Mutating a nanobody against an archaeal uracil-DNA glycosylase

The starting design is a 115-residue nanobody with no reliably modelled position on its target, an archaeal uracil-DNA glycosylase (possibly a single domain of it). All structures and changes in binding described here come from computation, not from experiment.

Target sequence: MVECKWYRVCPIRRFVEEGKIERRWVEEYCLRDFRKCIRFQLEERGISHPDEMLPNGELREELSMRRHI

Starting binder sequence: QVQLQESGGGLVQPGGSLRLSCAASGSISSIGLVGWYRQPPGKQREWVATITSLGTTLYADSVKGRFAISRDNAKNTVYLQMNDLKPEDTAVYYCNAYVSRRHSWGQGTQVTVSS

The two are predicted to dock like this:
């Protein structure tokens, strides 16, 4: 098993465990080809990115915990 | 909250080029991530390219080598140069800015590549 070094703290793992997104995100990226994950690439460069950005760059805004006033 | 407006879309033949613009209502130097997304007919919106505040560029595999994202801070504008366009690039293209933990989306611009 090839595991992304950020896996255990990544929102993607949490969202999968909570059933909010499909398991394939973890299986195809975090535990497989993590270098293609945009989240990994941004993290390696120290660049802040939203929790709701999926490994392929898709934004699932319903996953955001923020509510606007 | 930054406001974004896309422009530059149109009808183009396969192999052609277009340059999309995403004009921001405020300074883009403080925007952490600006990205281009596209929604092909009948499909979900997909990521195309991202440029960071530091100038780093990232691309989806399907557009790598054909598209180039860039920014002009003086004009508060992010560009997507699209070369060697293919019918599968047909979509509404949206820009997104992520700043202060909020997303701003443009209204979209249609790109049609006719075979």
């Amino acid at each position: 098993m090839v595991e992304c070094k950020w896996y255990r703290v990544c929102p993607i793992r949490r969202f999968v465990e909570e059933g909010k997104i499909e398991r394939r995100w973890v299986e195809e990226y975090c535990l497989r080809d993590f270098r293609k994950c945009i989240r990994f690439q941004l993290e390696e460069r120290g660049i802040s990115h939203p929790d709701e950005m999926l490994p392929n760059g898709e934004l699932r805004e319903e996953l955001s915990m923020r509510r606007h006033i | 909250q930054v406001q974004l407006q896309e422009s530059g879309g149109g009808l183009v033949q396969p192999g052609g080029s277009l340059r999309l613009s995403c004009a921001a209502s405020g300074s883009i130097s403080s925007i952490g991530l600006v990205g281009w997304y596209r929604q092909p007919p009948g499909k979900q919106r997909e990521w195309v390219a991202t440029i960071t505040s530091l100038g780093t560029t990232l691309y989806a595999d399907s557009v790598k080598g054909r598209f180039a994202i860039s920014r002009d801070n003086a004009k508060n504008t992010v560009y997507l140069q699209m070369n060697d366009l293919k019918p599968e690039d047909t979509a509404v293209y949206y820009c997104n800015a992520y700043v202060s933990r909020r997303h701003s989306w443009g209204q979209g611009t249609q790109v049609t590549v006719s075979s």

Residues are numbered sequentially along each chain, not by an antibody scheme. Mutations are always in the binder, whose variable loops are CDR1, CDR2 and CDR3. Each candidate is made from and compared with the parent sequence, meaning the best design so far.

1. What's the likely effect of T to Y at position 52 in CDR2 and H to L at position 103 in CDR3? With the parent unplaced, neither old residue has known contacts. Result: Likely a loss in binding, so the parent sequence stays. The candidate also lacks a dependable pose, leaving no contacts to explain the decline.

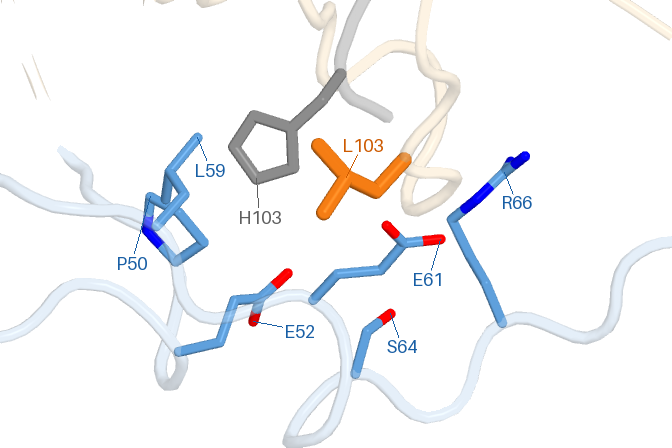
H to L at position 103 near target P50, E52, L59 and E61, with the old side chain gray, the new one orange and target residues blue. The close-ups each come from a single predicted structure, whose polar contacts are dashed; the text goes by what most predictions agree on, which may be fewer bonds.

2. Tighter or looser binding after L to F at position 58 in CDR2 and Y to W at position 98 in CDR3? Again, the old residues have no established partners. Result: Tighter, by prediction, and this becomes the parent sequence. The binder now takes a definite pose. F58 rests on target helix residues I38 and Q41, while W98 lies against target loop residues H49 and P50 and hydrogen-bonds to target S48. The broader aromatic surfaces may help seat the binder, though neither mutation can be credited alone.

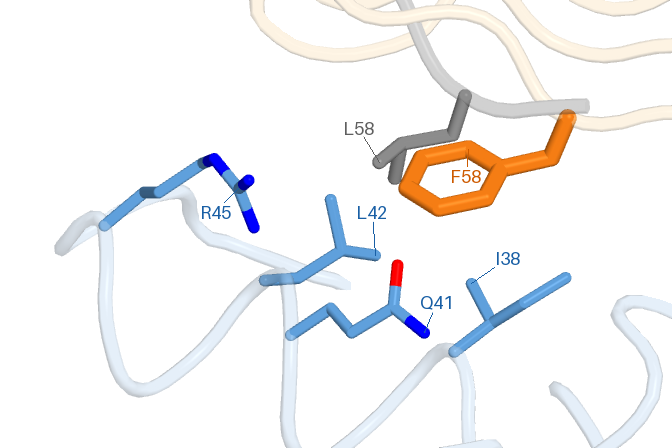
L to F at position 58, with target I38, Q41, L42 and R45.

3. Say we engineer L to M at position 33 in CDR1, W to Y at position 98 and H to L at position 103. L33 contacts target L42, I47 and H49, and W98 meets target S48 to P50. H103 touches target P50 and L59 and hydrogen-bonds to target E52. Gain, loss, or no real change? Result: A predicted loss, and the parent is kept. The pose becomes uncertain. Leucine cannot supply histidine's hydrogen bond, which may contribute.

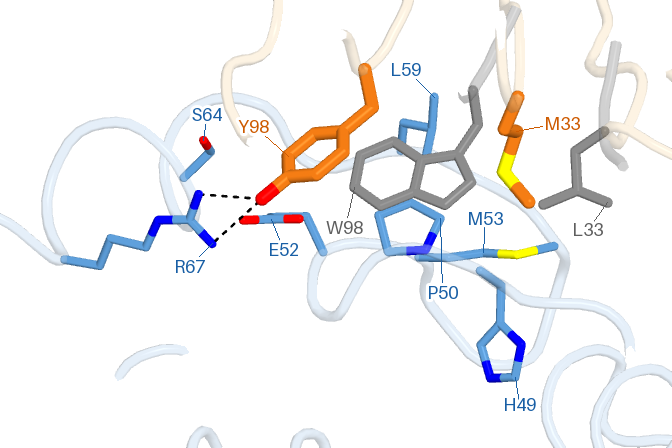
L to M at position 33 and W to Y at position 98, with target H49, P50, E52 and M53.

4. Is binding lower or higher after L to T at position 54 in CDR2 and H to N at position 103? L54 leans on target I47, and H103 engages target P50, E52 and L59. Result: Much lower in the prediction, so the parent stands. No reliable pose remains. Both replacements offer less packing surface, which this particular parent may be unable to spare, but that does not show either to be harmful alone.

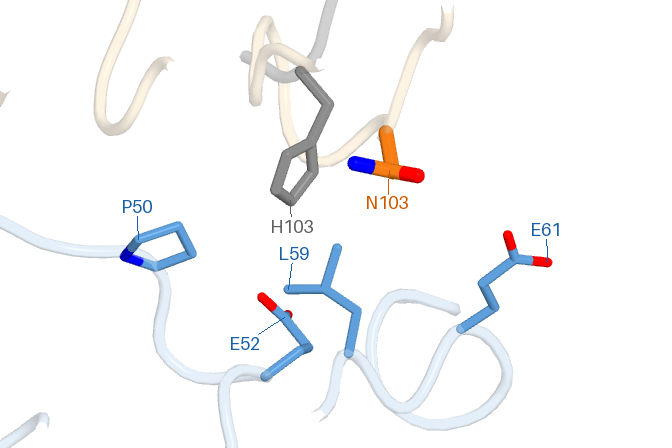
H to N at position 103, with target P50, E52, L59 and E61.

5. Would you label T to I at position 57 in CDR2, plus F to L at position 58, as gain, loss, or neutral? T57 has no lasting partner, while F58 covers target I38 and Q41. Result: Neutral for predicted binding, and the parent stays. I57 makes no steady contact, and L58 reaches target I38, Q41 and L42. Binder T56 and H103 gain contacts as L33 and W98 shed some. Leucine seems an adequate hydrophobic substitute here, hinting that W98 matters more in candidate 2.

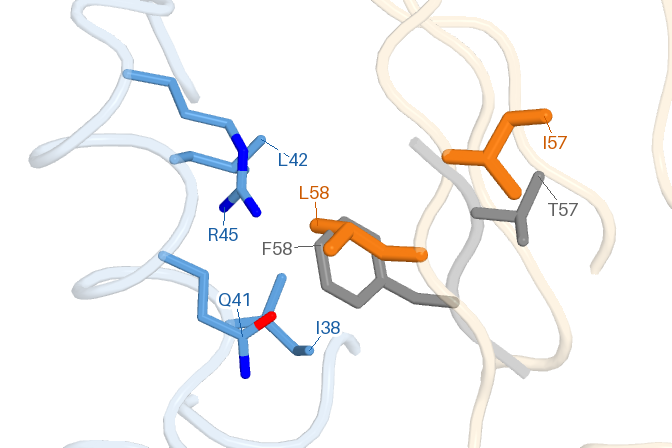
F to L at position 58 and T to I at position 57, with target I38, Q41, L42 and R45.

6. What's the likely effect of G to A at position 32 in CDR1 and L to Y at position 54? G32 grazes target I47, and L54 rests against it. Result: Likely no real change, and neither mutation is kept. A32 brushes target I47 and S48, while Y54 spans target R45 and I47. These added contacts seem to contribute little.

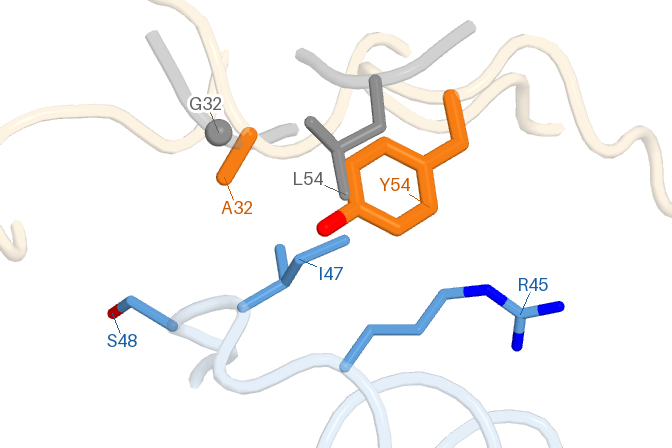
L to Y at position 54 and G to A at position 32, with target R45, I47 and S48.

7. Tighter or looser binding after L to F at position 33, V to M at position 34 and W to Y at position 98? L33 sits against target L42, I47 and H49, its CDR1 neighbor V34 has no regular partner, and W98 lines target S48 to P50. Result: Looser, as computed, so the parent remains. The candidate cannot be placed with confidence. A rigid ring may fit poorly at position 33, although the other mutations could share the blame.

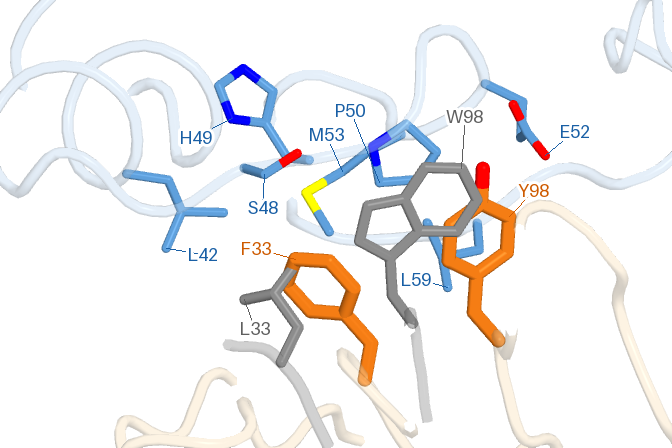
L to F at position 33 and W to Y at position 98, with target L42, S48, H49 and P50.

8. Say we introduce L to E at position 33, L to P at position 54 and N to D at position 96 in CDR3. Both leucines touch target I47, L33 also meets target L42 and H49, and N96 skims target L59. Gain, loss, or no real change? Result: A predicted loss, with the parent retained. No clear pose emerges. Acidic groups are costly to bury beside hydrophobic residues and proline restricts the backbone, so either effect may be involved.

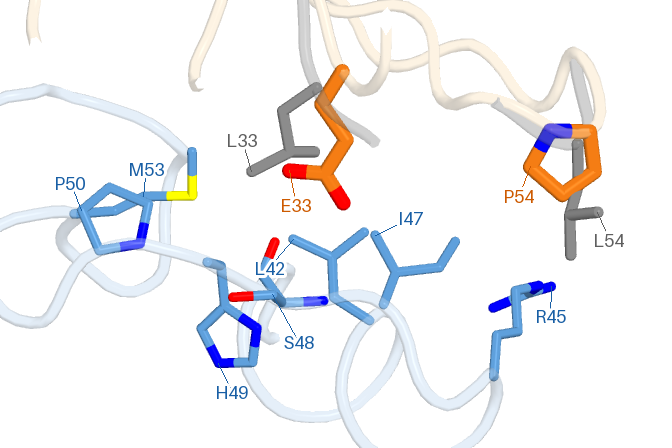
L to E at position 33 and L to P at position 54, overlaid on the parent's pose beside target L42, R45, I47 and H49.

9. Is binding lower or higher after L to K at position 33 and F to M at position 58? L33 adjoins target L42, I47 and H49, and F58 adjoins target I38 and Q41. Result: Predicted to be far lower, and the parent stays. The binder's placement is again unresolved. Lysine plausibly brings charge into a largely nonpolar patch, though its effect cannot be separated from methionine's.

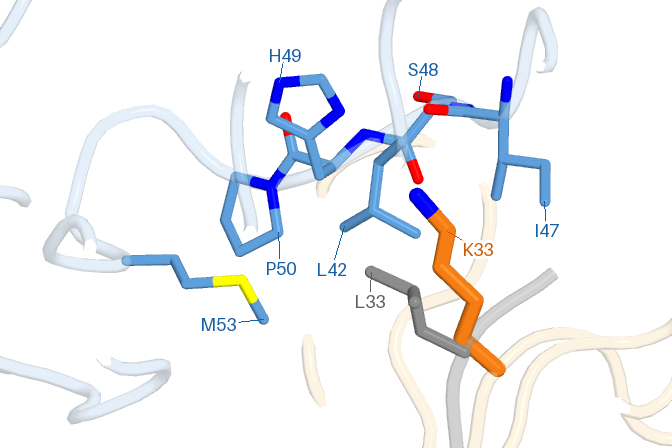
L to K at position 33, overlaid on the parent's pose beside target L42, I47 and H49.

10. Is T to A at position 52, with N to W at position 96 and H to N at position 103, a gain, a loss, or neutral? T52 contacts target I47, N96 just reaches target L59, and H103 engages target P50, E52 and L59. Result: A computed gain, and all three mutations enter the parent sequence. A52 still meets target I47, W96 covers target M53 and L59, and N103 hydrogen-bonds to target E52 and E61. Losses elsewhere include the salt bridge from binder R45 to target E61 and the hydrogen bond from W98 to target S48. New hydrophobic burial and polar pairing may together outweigh these.

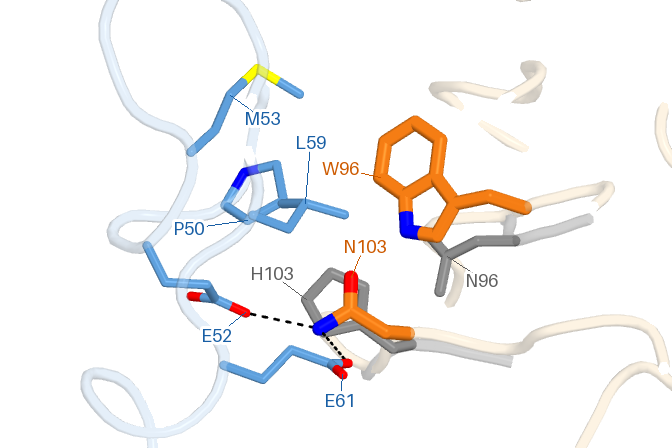
H to N at position 103 and N to W at position 96, with target E52, M53, L59 and E61.

11. What's the likely effect of L to Y at position 33, F to M at position 58 and R to K at position 101 in CDR3? L33 touches target L42, I47 and H49, F58 now spans target I38, Q41, L42, R45 and I47, and R101 has no stable partner. Result: Likely a large loss, so the parent holds. The binder shifts. Y33 hydrogen-bonds to the backbone of target G46 and lies against target I47 and S48, while M58 misses target I38. The bulkier tyrosine may push the binder out of register.

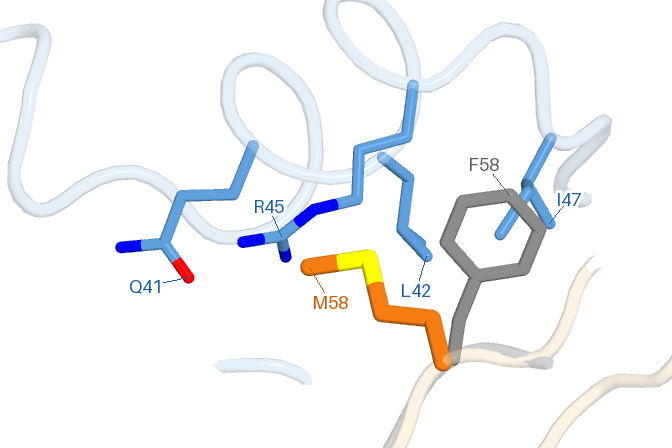
F to M at position 58, with the parent overlaid on the new pose beside target Q41, L42, R45 and I47.

12. Tighter or looser binding after G to D at position 32 and A to L at position 52? G32 has no persistent contact, and A52 touches target I47. Result: Looser in the model, and the parent is unchanged. D32 now meets target I47, L52 reaches target L42 and R45, and binder F58 loses target L42. Leucine may crowd F58, and aspartate is probably a poor partner for isoleucine.

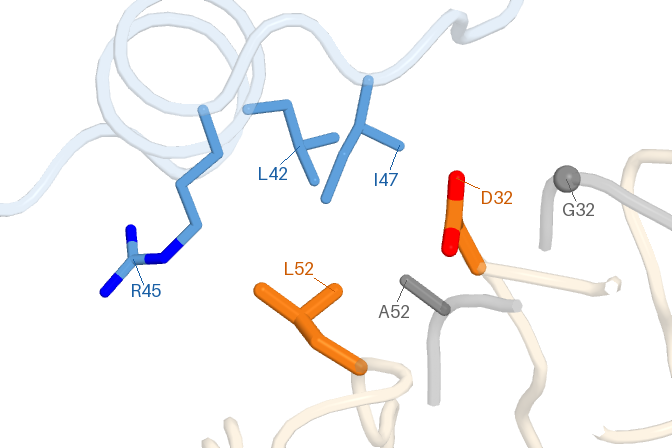
A to L at position 52 and G to D at position 32, with target L42, R45 and I47.

13. Say we make G to N at position 32, R to I at position 101 and N to S at position 103. Of the old residues, only N103 steadily engages the target, hydrogen-bonding to its E52 and E61. Gain, loss, or no real change? Result: An expected loss, so the parent stays. N32 touches target S48 and I101 forms a backbone hydrogen bond with target R66, but S103 has no lasting contact. Serine may be too short to bridge the glutamates.

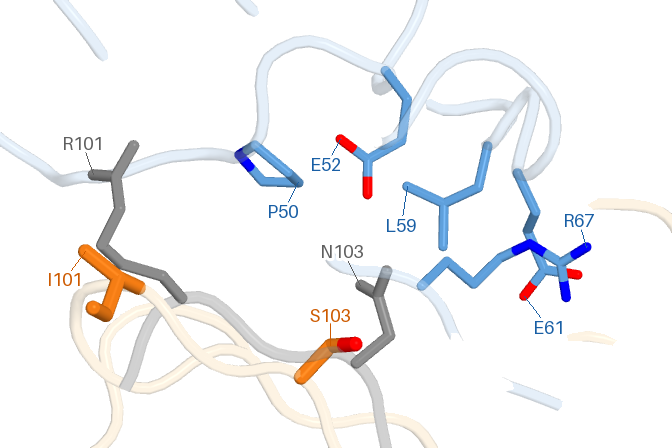
N to S at position 103 and R to I at position 101, with target E52, L59, E61 and R67.

14. Is binding lower or higher after L to T at position 54, W to Y at position 98 and N to H at position 103? L54 now lacks a steady partner, W98 covers target S48 to P50, and N103 bonds to target E52 and E61. Result: Neither; predicted binding is essentially the same, and the parent remains. T54 grazes target I47, and Y98 retains target H49 and P50. H103 hydrogen-bonds to target E52 and nestles against target P50, L59 and E61. Keeping an aromatic ring at 98 and a hydrogen-bond donor at 103 apparently suffices in this parent.

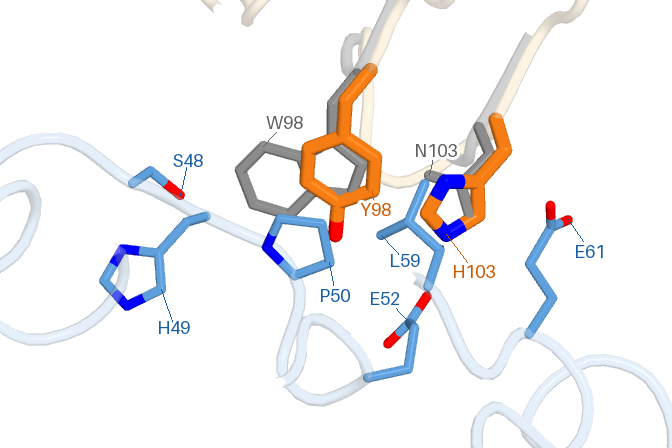
N to H at position 103 and W to Y at position 98, with target H49, P50, E52 and E61.

15. Would you label G to K at position 32, plus V to K at position 99 in CDR3, as gain, loss, or neutral? Neither old residue consistently touches the target. Result: A predicted gain, and both lysines join the parent sequence. K32 only brushes target S48, K99 has no steady partner, and binder L33 loses target L42. The contacts do not explain the improvement.

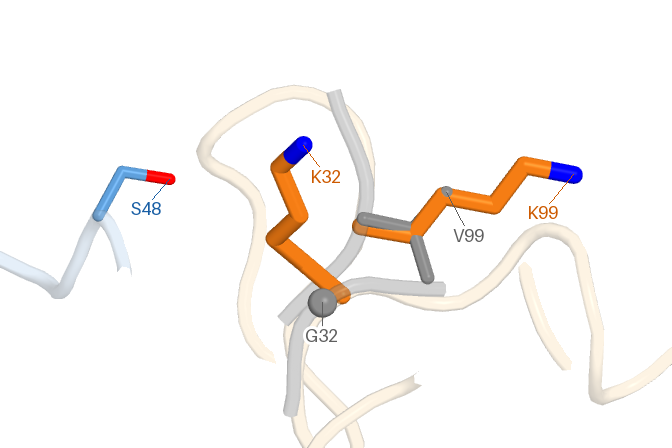
G to K at position 32 and V to K at position 99, with target S48.

16. What's the likely effect of L to I at position 33, F to W at position 58 and R to F at position 102 in CDR3? L33 meets target H49, F58 spans target I38, Q41, L42, R45 and I47, and R102 rests on target R66. Result: Likely a large loss, and the parent is kept. I33 adds target L42. W58 hydrogen-bonds to target Q41 but gives up target R45 and I47, and F102 disengages. Reduced coverage at these sites may outweigh the new contacts.

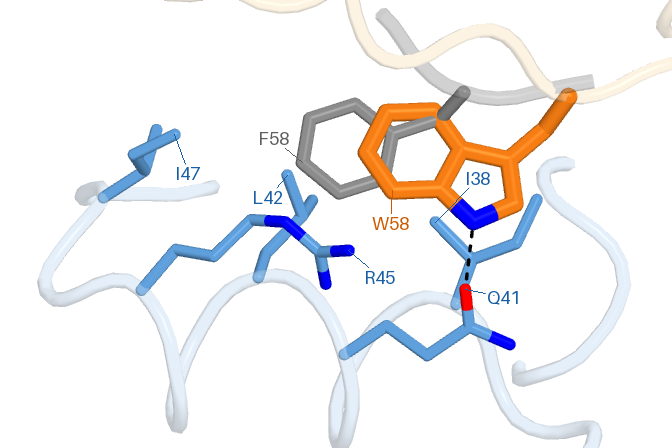
F to W at position 58, with target I38, Q41, L42, R45 and I47.

17. Tighter or looser binding after T to V at position 56 and T to I at position 57, both in CDR2? T56 leans on target R45, while T57 has no regular contact. Result: Much looser, by prediction, so the parent stands. V56 keeps the same partner and I57 gains none, but binder A52 loses target I47 and F58 loses target R45. Removing both hydroxyl groups may alter the loop's shape, though the contacts hardly explain so large a drop.

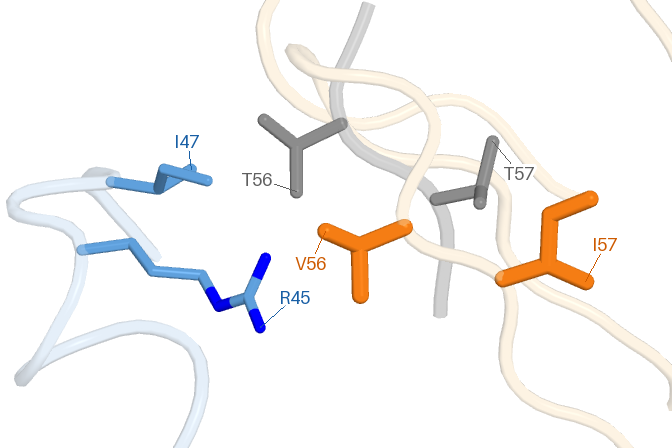
T to V at position 56 and T to I at position 57, with target R45 and I47.

18. Say we combine L to T at position 54 with T to V at position 56. L54 has no firm contact, and T56 touches target R45. Gain, loss, or no real change? Result: No real change is predicted, and the parent stays. T54 skims target I47, and V56 moves onto that residue. Valine resembles threonine in shape and seems tolerable here, suggesting that candidate 17 suffers from I57 or from the pairing.

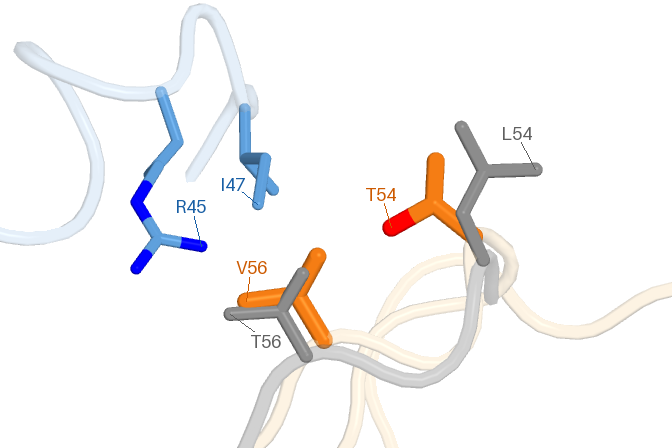
T to V at position 56 and L to T at position 54, with target R45 and I47.

The best design overall is candidate 15, which also carries the mutations of candidates 2 and 10. It is predicted to bind far better than the start, with moderate confidence in its modelled interface.

Final binder sequence: QVQLQESGGGLVQPGGSLRLSCAASGSISSIKLVGWYRQPPGKQREWVATIASLGTTFYADSVKGRFAISRDNAKNTVYLQMNDLKPEDTAVYYCWAWKSRRNSWGQGTQVTVSS

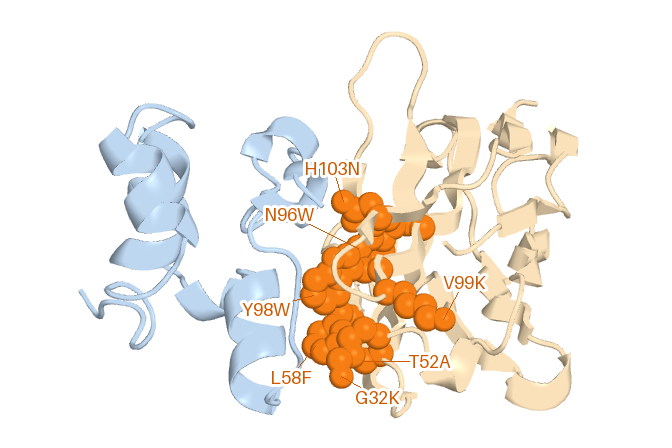
The final complex, with the target pale blue, the binder pale orange and side chains that differ from the start as orange spheres.

Against this target, the predictions favor aromatic packing combined with hydrogen bonds to its glutamates. Binder F58 covers target I38, Q41, L42, R45 and I47, W98 lines target S48 to P50, and W96 covers target M53 and L59. Leucine at 58 and tyrosine at 98 can serve in some backgrounds. Position 103 suits a donor long enough to reach target E52, such as asparagine or histidine. Framework aromatics complete the surface: binder Y37 meets target G57 and L59, binder W47 meets target I38 and G57, and binder W105 meets target L59 and E61.

The predictions also favor leucine at 33, a small residue at 52 and, for unclear reasons, the lysine pair at 32 and 99. Every candidate replacing L33 fares worse, though always alongside other mutations. With the same caution, the predictions argue against methionine or tryptophan at 58, leucine or serine at 103, and making both 56 and 57 hydrophobic at once.